Scientist: The target is the bacterial protein HicA: MPTTLHKLNSKQNKTLEAIFKNPVSASIVWTEVERLLQALGGQIQLGGGSRVSVLLNNTVATFHKPHPRKETDKGAVVAVRKFLKNAGIQP

The starting design is an 88-residue minibinder: PSKSEVKFQMLVFAQLLLDLSKKELKEAIKELEKVETKKEMEELAEKFLGDDPDAARFIKVVFSLSKKERKKTIKELIKILKKELKKR

The predicted pose of the binder on its target:
């Protein structure tokens, strides 16, 4: 019975765990967040400037890519955490 | 455009409008109820959102649909916006 299953690899699981860790991490690389969202079945669309829109499980949110740093600021990590909860995702 | 793409672009557009103030959101909803043409939608988007590529994508997608499907999509958009407005 062929069913396409989206499994997270070890790095993606660590990224997911880090997003939900308290205190909020400042070291999560944004490109790793994007790869996690894609692995979970999310669609990513680039908008104006640094805006990134994501559709996952009928939930949509917008984020801003960090620049020039690679790391996702703490506010953005909190926003990603809320988005994942709303989309029904937990570590 | 697929139904999945139409829904994605509609939800992104909705999110842009939901970032407006309560007053501006009410105004945008009233104008959305009157939109008939692509030019009217473009003017609405410019007024409330400026020159926004996500707004442009939604307009392109929704006006590529049949009139019936376009009206259905805009009605769903308005329903979402009104539901979120009530929460404020």
């Amino acid at each position: 019975m062929p069913t396409t299953l989206h499994k997270l690899n070890s790095k993606q699981n660590k990224t997911l765990e880090a997003i939900f860790k308290n205190p909020v991490s400042a070291s999560i690389v944004w490109t790793e967040v994007e790869r996690l969202l894609q692995a979970l079945g999310g669609q990513i669309q680039l908008g104006g400037g640094s805006r990134v829109s994501v559709l996952l499980n009928n939930t949509v949110a917008t984020f801003h890519k960090p620049h020039p740093r690679k790391e996702t600021d703490k506010g953005a990590v909190v926003a990603v955490r809320k988005f994942l909860k709303n989309a029904g995702i937990q570590p | 455009p697929s139904k999945s793409e139409v829904k994605f672009q509609m939800l992104v557009f909705a999110q842009l409008l939901l970032d407006l103030s309560k007053k501006e959101l009410k105004e945008a909803i009233k104008e959305l109820e009157k939109v008939e043409t692509k030019k009217e939608m473009e003017e609405l988007a410019e007024k409330f959102l400026g020159d926004d590529p996500d707004a442009a994508r939604f307009i392109k997608v929704v006006f590529s649909l049949s009139k019936k499907e376009r009206k259905k999509t805009i009605k769903e958009l308005i329903k979402i916006l009104k539901k979120e407005l009530k929460k404020r």

How does it sit?

Colleague: It lies against HicA's strands. On binder helix 1, Phe8, Leu11 and Val12 supply nonpolar packing, and Gln9 a hydrogen bond. The binder's loop residue Asp52, with Pro53, Asp54 and Arg57 of helix 4, meets the stretch from HicA's Gln45 to Arg51. All structures and outcomes here come from computation, not measurement.

Scientist: What does Leu16Met do, where the helix 1 leucine only grazes HicA's Arg51?

Colleague: It is favored by the calculation and becomes the working design. Met16 rests against that arginine, probably because its flexible, unbranched chain reaches farther.

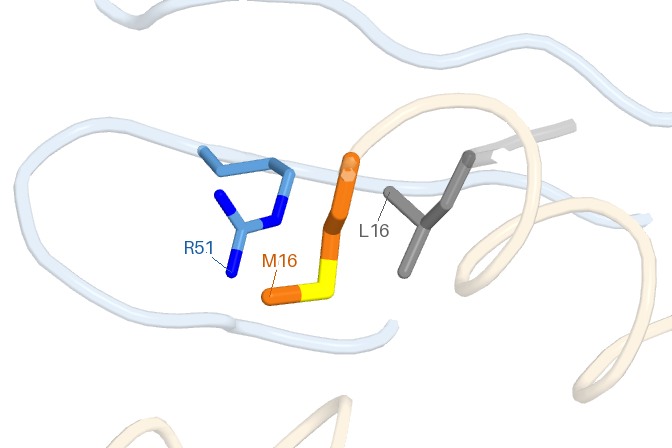
Leu16Met beside HicA's Arg51, with the old side chain gray, the new one orange and target residues blue. Throughout, dashed lines are the polar contacts of just the one model drawn; the discussion ignores those that don't recur across predictions.

Scientist: And Ser4Met, Phe8Ser, Gln9His and Val12Ile together?

Colleague: Ser4 brushes HicA's Leu55 and Asn58, and Phe8 covers its Gln45, Ser53, Val54, Leu55 and Val60. Gln9 hydrogen-bonds to target Gln45, and Val12 touches target Ser53. The variant scores far below the working design and is dropped. It has no reliable placement, plausibly through losing the aromatic ring, though any of the mutations could contribute.

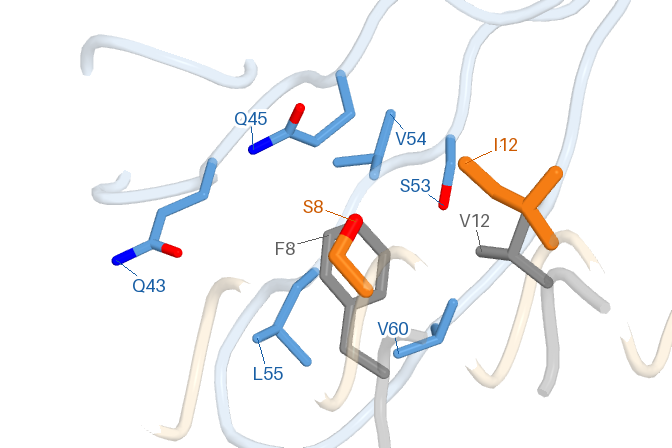
Phe8Ser and Val12Ile with HicA's Gln45, Ser53, Leu55 and Val60.

Scientist: Neither Lys7 in helix 1 nor Ile78 in helix 5 keeps contact with HicA. What about Lys7Phe with Ile78Val?

Colleague: The pair is predicted to stabilize the complex, and both carry forward. Phe7 lies against HicA's Leu55, Asn58 and Val60, while binder Gln15 gains hydrogen bonds to target Thr62. Val78 makes no lasting contact, so the ring covering nonpolar surface is the likelier explanation, though not an isolated one.

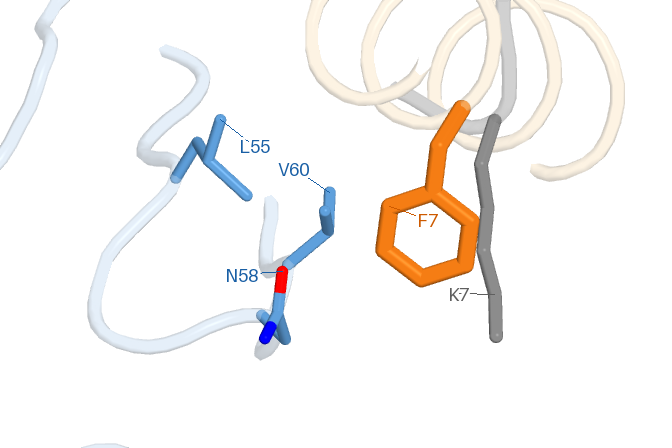
Lys7Phe with HicA's Leu55, Asn58 and Val60.

Scientist: Phe8Tyr with Met16Glu alters the ring spanning HicA's strands and the methionine against its Arg51. How does that fare?

Colleague: It is expected to be a much weaker binder and is set aside. No dependable arrangement emerges. Burying a hydroxyl may be costly, or glutamate may replace methionine's packing poorly despite complementing the arginine's charge.

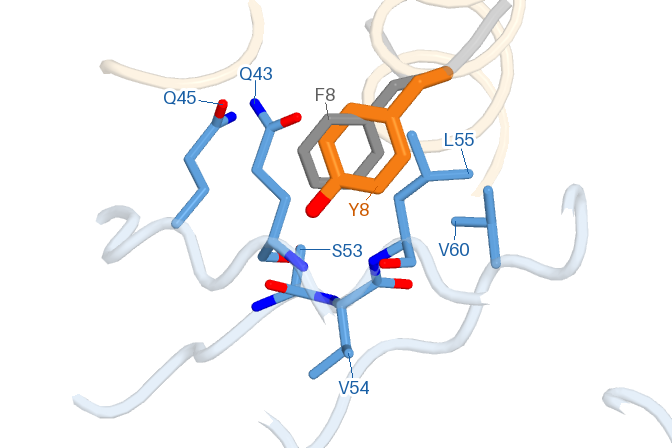
Phe8Tyr overlaid on the earlier pose, with HicA's Gln43, Gln45, Leu55 and Val60.

Scientist: What happens with Glu5Arg, Asp54Asn and Arg57Ala?

Colleague: Glu5 skims HicA's Gln43. Asp54 hydrogen-bonds to target Gln45 and forms a salt bridge with target Arg51, while Arg57 lies along that glutamine and hydrogen-bonds to the backbone of target Leu46. The calculation strongly disfavors the variant, so it is discarded. Its position is uncertain, perhaps because much of that polar network is removed.

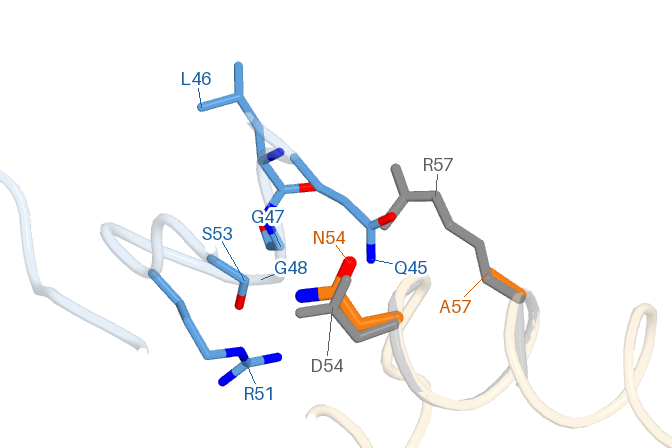
Asp54Asn and Arg57Ala overlaid on the earlier pose, with HicA's Gln45, Leu46 and Arg51.

Scientist: Take Pro53Glu with Asp54Ala. The proline sits against HicA's Gly47 and Gly48, and the aspartate links its Gln45 and Arg51.

Colleague: That is predicted to destabilize the complex greatly, and neither stays. No clear binding mode remains. Rigid proline may suit the exposed glycine backbone, and alanine cannot supply aspartate's polar bonds.

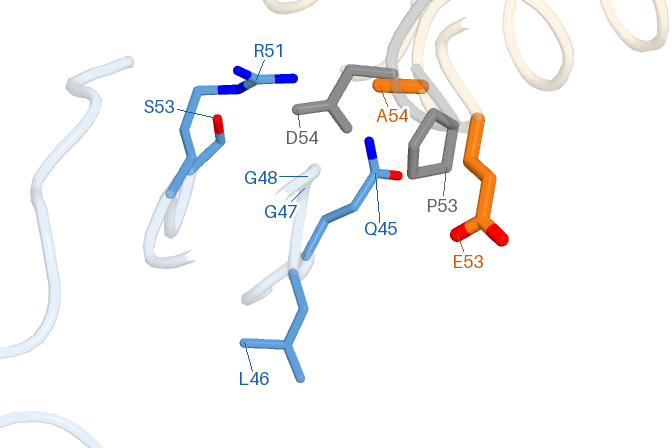
Pro53Glu and Asp54Ala with HicA's Gln45, Gly47, Gly48 and Arg51.

Scientist: And Arg57His alone, at the residue contacting HicA's Gln45 and Leu46?

Colleague: It scores far below the working design, so arginine stays. The variant cannot be placed with confidence. Histidine is shorter and mostly neutral, and probably cannot both lie along the glutamine and reach the backbone.

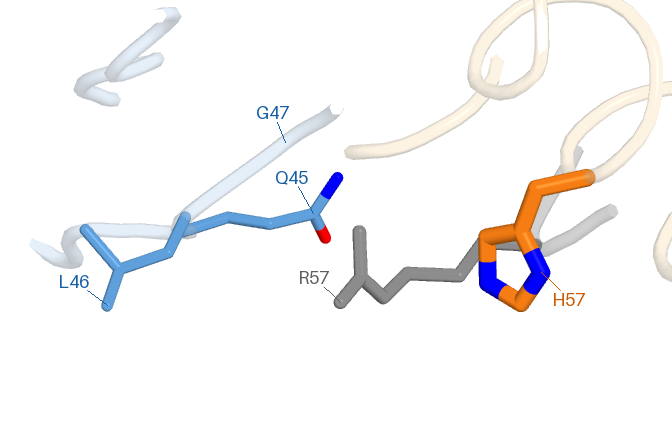
Arg57His with HicA's Gln45, Leu46 and Gly47.

Scientist: Phe7Lys takes the ring off HicA's Leu55, Asn58 and Val60, while Glu24Lys changes a helix 2 residue without steady contact. What follows?

Colleague: The variant scores about level, and the working design is unchanged. Lys7 only grazes target Asn58, and binder Gln15 loses its bonds to target Thr62. Those losses don't explain a tie; either the ring matters less than it appears to, or Glu24Lys compensates.

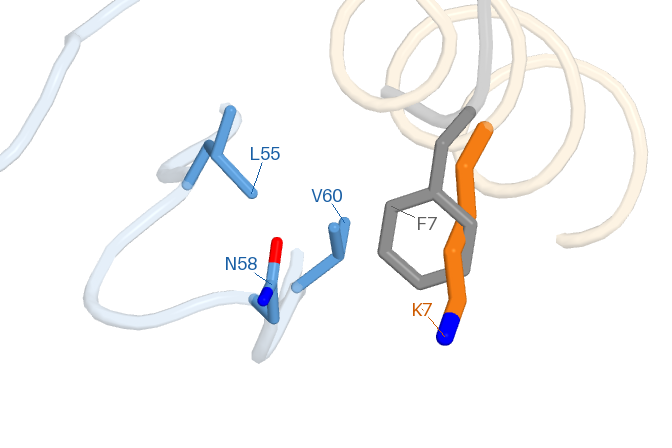
Phe7Lys with HicA's Leu55, Asn58 and Val60.

Scientist: What about Pro1Met, Gln9Met, Asp52Glu and Pro53Glu?

Colleague: Pro1 has no regular partner. Gln9 bonds to HicA's Gln45, Asp52 pairs with its Arg51, and Pro53 meets its glycines. The combination is heavily disfavored by the calculation and left behind. It has no trustworthy pose, possibly because several neighboring contacts are disturbed together.

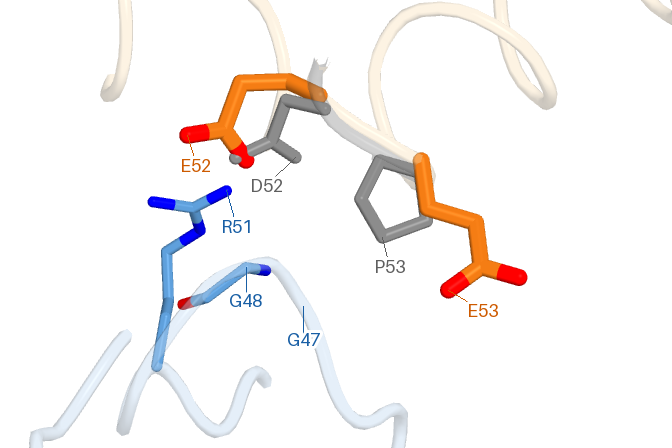
Asp52Glu and Pro53Glu overlaid on the earlier pose, with HicA's Gly47, Gly48 and Arg51.

Scientist: In helix 1, Leu11 touches HicA's Val60, and Gln15 bonds to the backbone and side chain of its Thr62. How do Leu11Gln and Gln15Asn do?

Colleague: They give an expected stronger binder, the new working design. Gln11 still touches the valine, and Asn15 keeps the packing and side-chain bond with the threonine but loses the backbone bond. The contacts don't account for the gain.

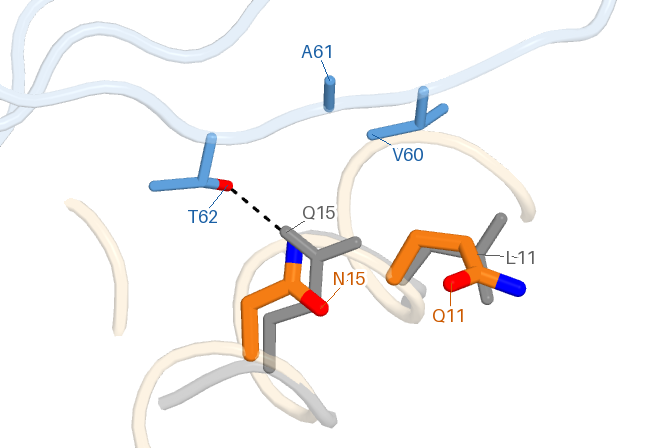
Leu11Gln and Gln15Asn with HicA's Val60, Ala61 and Thr62.

Scientist: And Ser4Thr, Asp19Glu and Ile80His? Ser4 brushes HicA's Leu55, and the others have no persistent contact.

Colleague: This variant scores above the working design and replaces it. Glu19 hydrogen-bonds to HicA's His64, presumably through its extra reach, while Thr4 and His80 add no contacts. The new bond may explain the gain, though the mutations aren't separated.

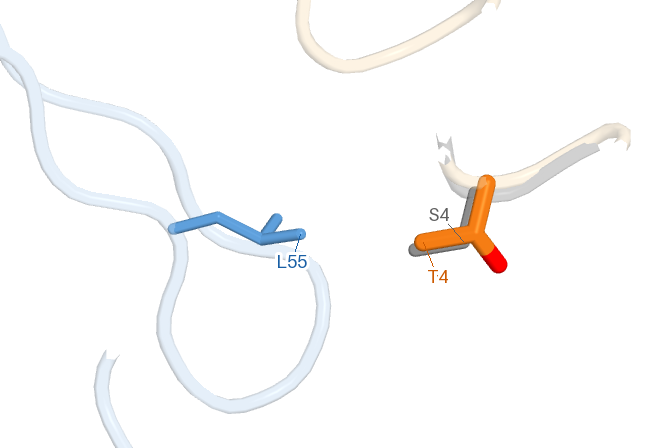
Ser4Thr beside HicA's Leu55.

Scientist: Glu24Lys, Leu49Phe, Glu76Ala and Lys86Ala change residues in helices 2, 3 and 5 that don't steadily touch HicA. What is the result?

Colleague: The set is predicted to stabilize the complex, and all are kept. The new residues don't engage HicA either, so contacts offer no explanation. An effect on the binder's fold or overall charge is possible.

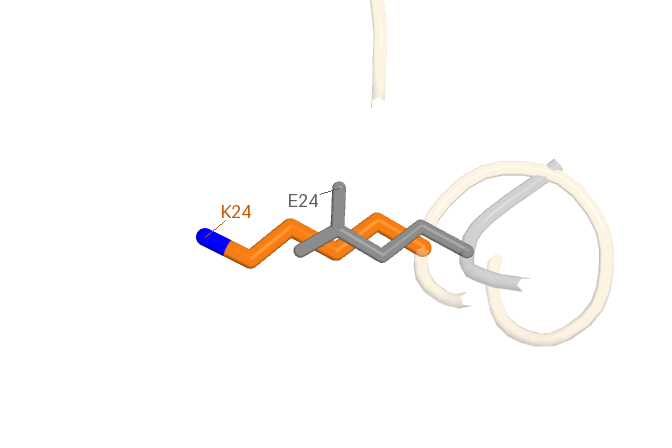
Glu24Lys, with no target residue near enough to draw.

Scientist: How about Phe7Lys, Asp52Glu and Ala55Gly?

Colleague: At this point Phe7 rests on HicA's Val60, Asp52 pairs with its Arg51, and Ala55 has no stable partner. The variant is disfavored by the calculation and not adopted. Lys7 skims target Asn58, and Glu52 bonds to the backbone of target Gly48, while the arginine pairs with binder Glu19 instead. The rearranged salt bridge, the lost ring or a glycine loosening helix 4 could each be responsible.

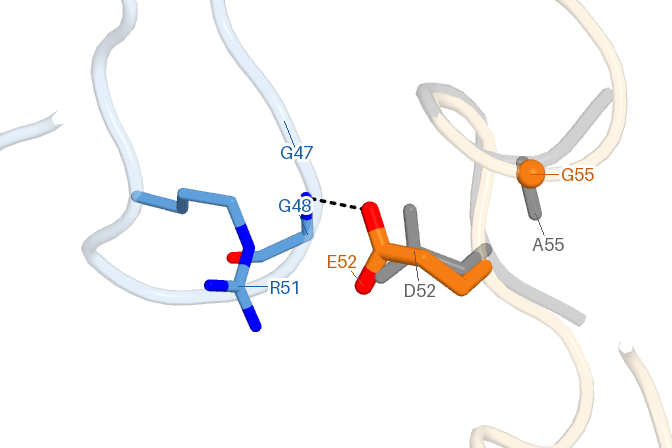
Asp52Glu and Ala55Gly with HicA's Gly47, Gly48 and Arg51.

Scientist: What do Phe8Pro, Gln9Lys, Glu19Gln and Arg57Glu do?

Colleague: Phe8 spans HicA's strands, Gln9 and Arg57 meet its Gln45, and Glu19 holds its His64. A far weaker binder is expected, and the working design stands. No convincing pose appears. Proline probably distorts helix 1 besides removing the ring, and glutamate cannot donate arginine's hydrogen bond.

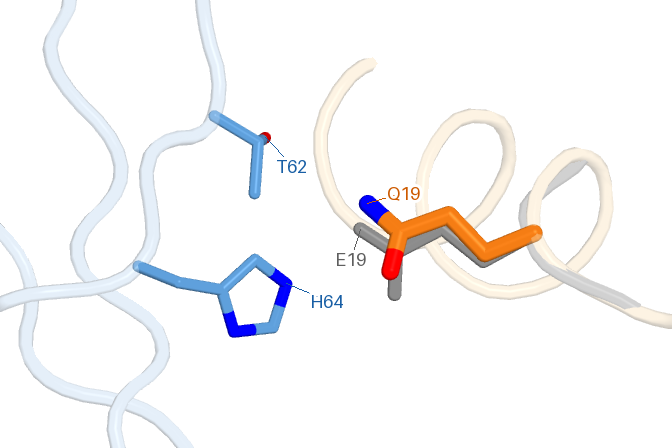
Glu19Gln overlaid on the earlier pose, with HicA's Thr62 and His64.

Scientist: And Asn15Asp with Arg57Tyr, at the residues bonding to HicA's Thr62 and Leu46?

Colleague: They score far below the working design and are dropped. The placement is unresolved. Losing arginine could suffice, judging from Arg57His, so the effect of Asp15 is unknown.

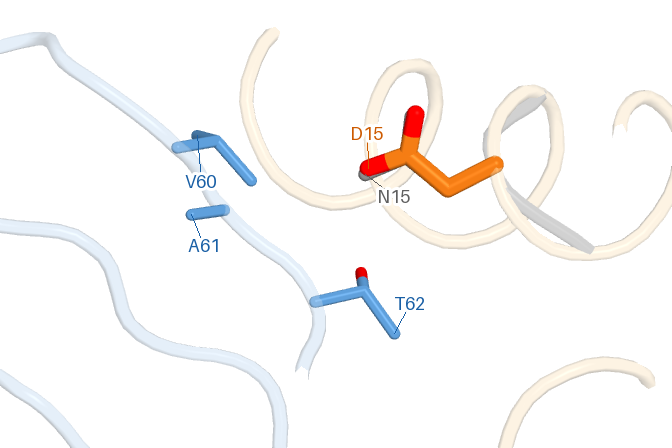
Asn15Asp overlaid on the earlier pose, with HicA's Val60, Ala61 and Thr62.

Scientist: Val12 sits against HicA's Ser53, and Asp52 pairs with its Arg51. What of Val12Gln with Asp52Tyr?

Colleague: They are predicted to destabilize the complex severely, and neither is retained. There is no reliable structure to inspect, but tyrosine cannot form the salt bridge, and glutamine may crowd the valine's site.

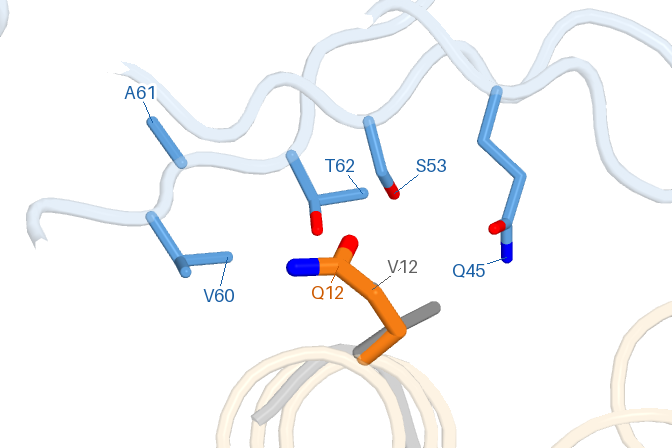
Val12Gln overlaid on the earlier pose, with HicA's Gln45, Ser53, Val60 and Thr62.

Scientist: Which design comes out best overall?

Colleague: The one carrying Ser4Thr, Lys7Phe, Leu11Gln, Gln15Asn, Leu16Met, Asp19Glu, Glu24Lys, Leu49Phe, Glu76Ala, Ile78Val, Ile80His and Lys86Ala. It scores far above the start, with a confidently predicted interface. Its sequence is: PSKTEVFFQMQVFANMLLELSKKKLKEAIKELEKVETKKEMEELAEKFFGDDPDAARFIKVVFSLSKKERKKTIKALVKHLKKELAKR

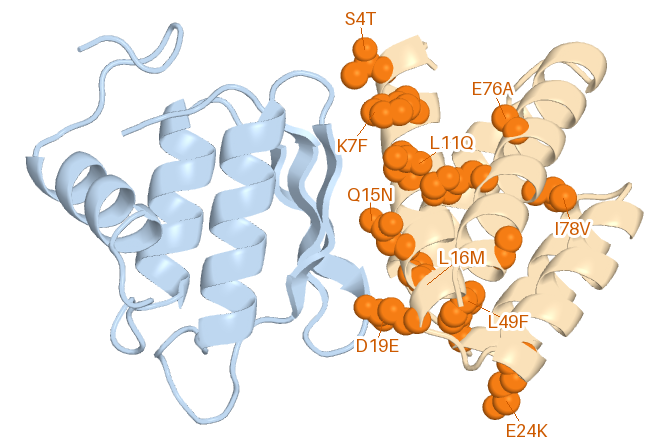
The final complex, with HicA pale blue, the binder pale orange and side chains that differ from the start as orange spheres.

Scientist: So what does HicA want from a binder?

Colleague: Along binder helix 1, the predictions favor an aromatic Phe8 across the strands around HicA's Leu55 and Val60, a compact Val12 at its Ser53, and a flexible, nonpolar Met16 against its Arg51. They also favor designs with hydrogen-bonding Asn15 and Glu19 facing target Thr62 and His64. Beside target Val60, position 11 accepts glutamine, while the evidence for phenylalanine at position 7 is mixed.

Around binder helix 4, they favor short acidic side chains at 52 and 54 for HicA's Arg51, Pro53 against its glycines, and a long Arg57 reaching its Leu46 backbone, with binder Gln9 and Asp54 bonding to target Gln45. They argue most directly against replacing Arg57. Changes to Phe8, Gln9, Val12, Asp52, Pro53 or Asp54 are disfavored too, though only ever in combination, so each one's share remains uncertain.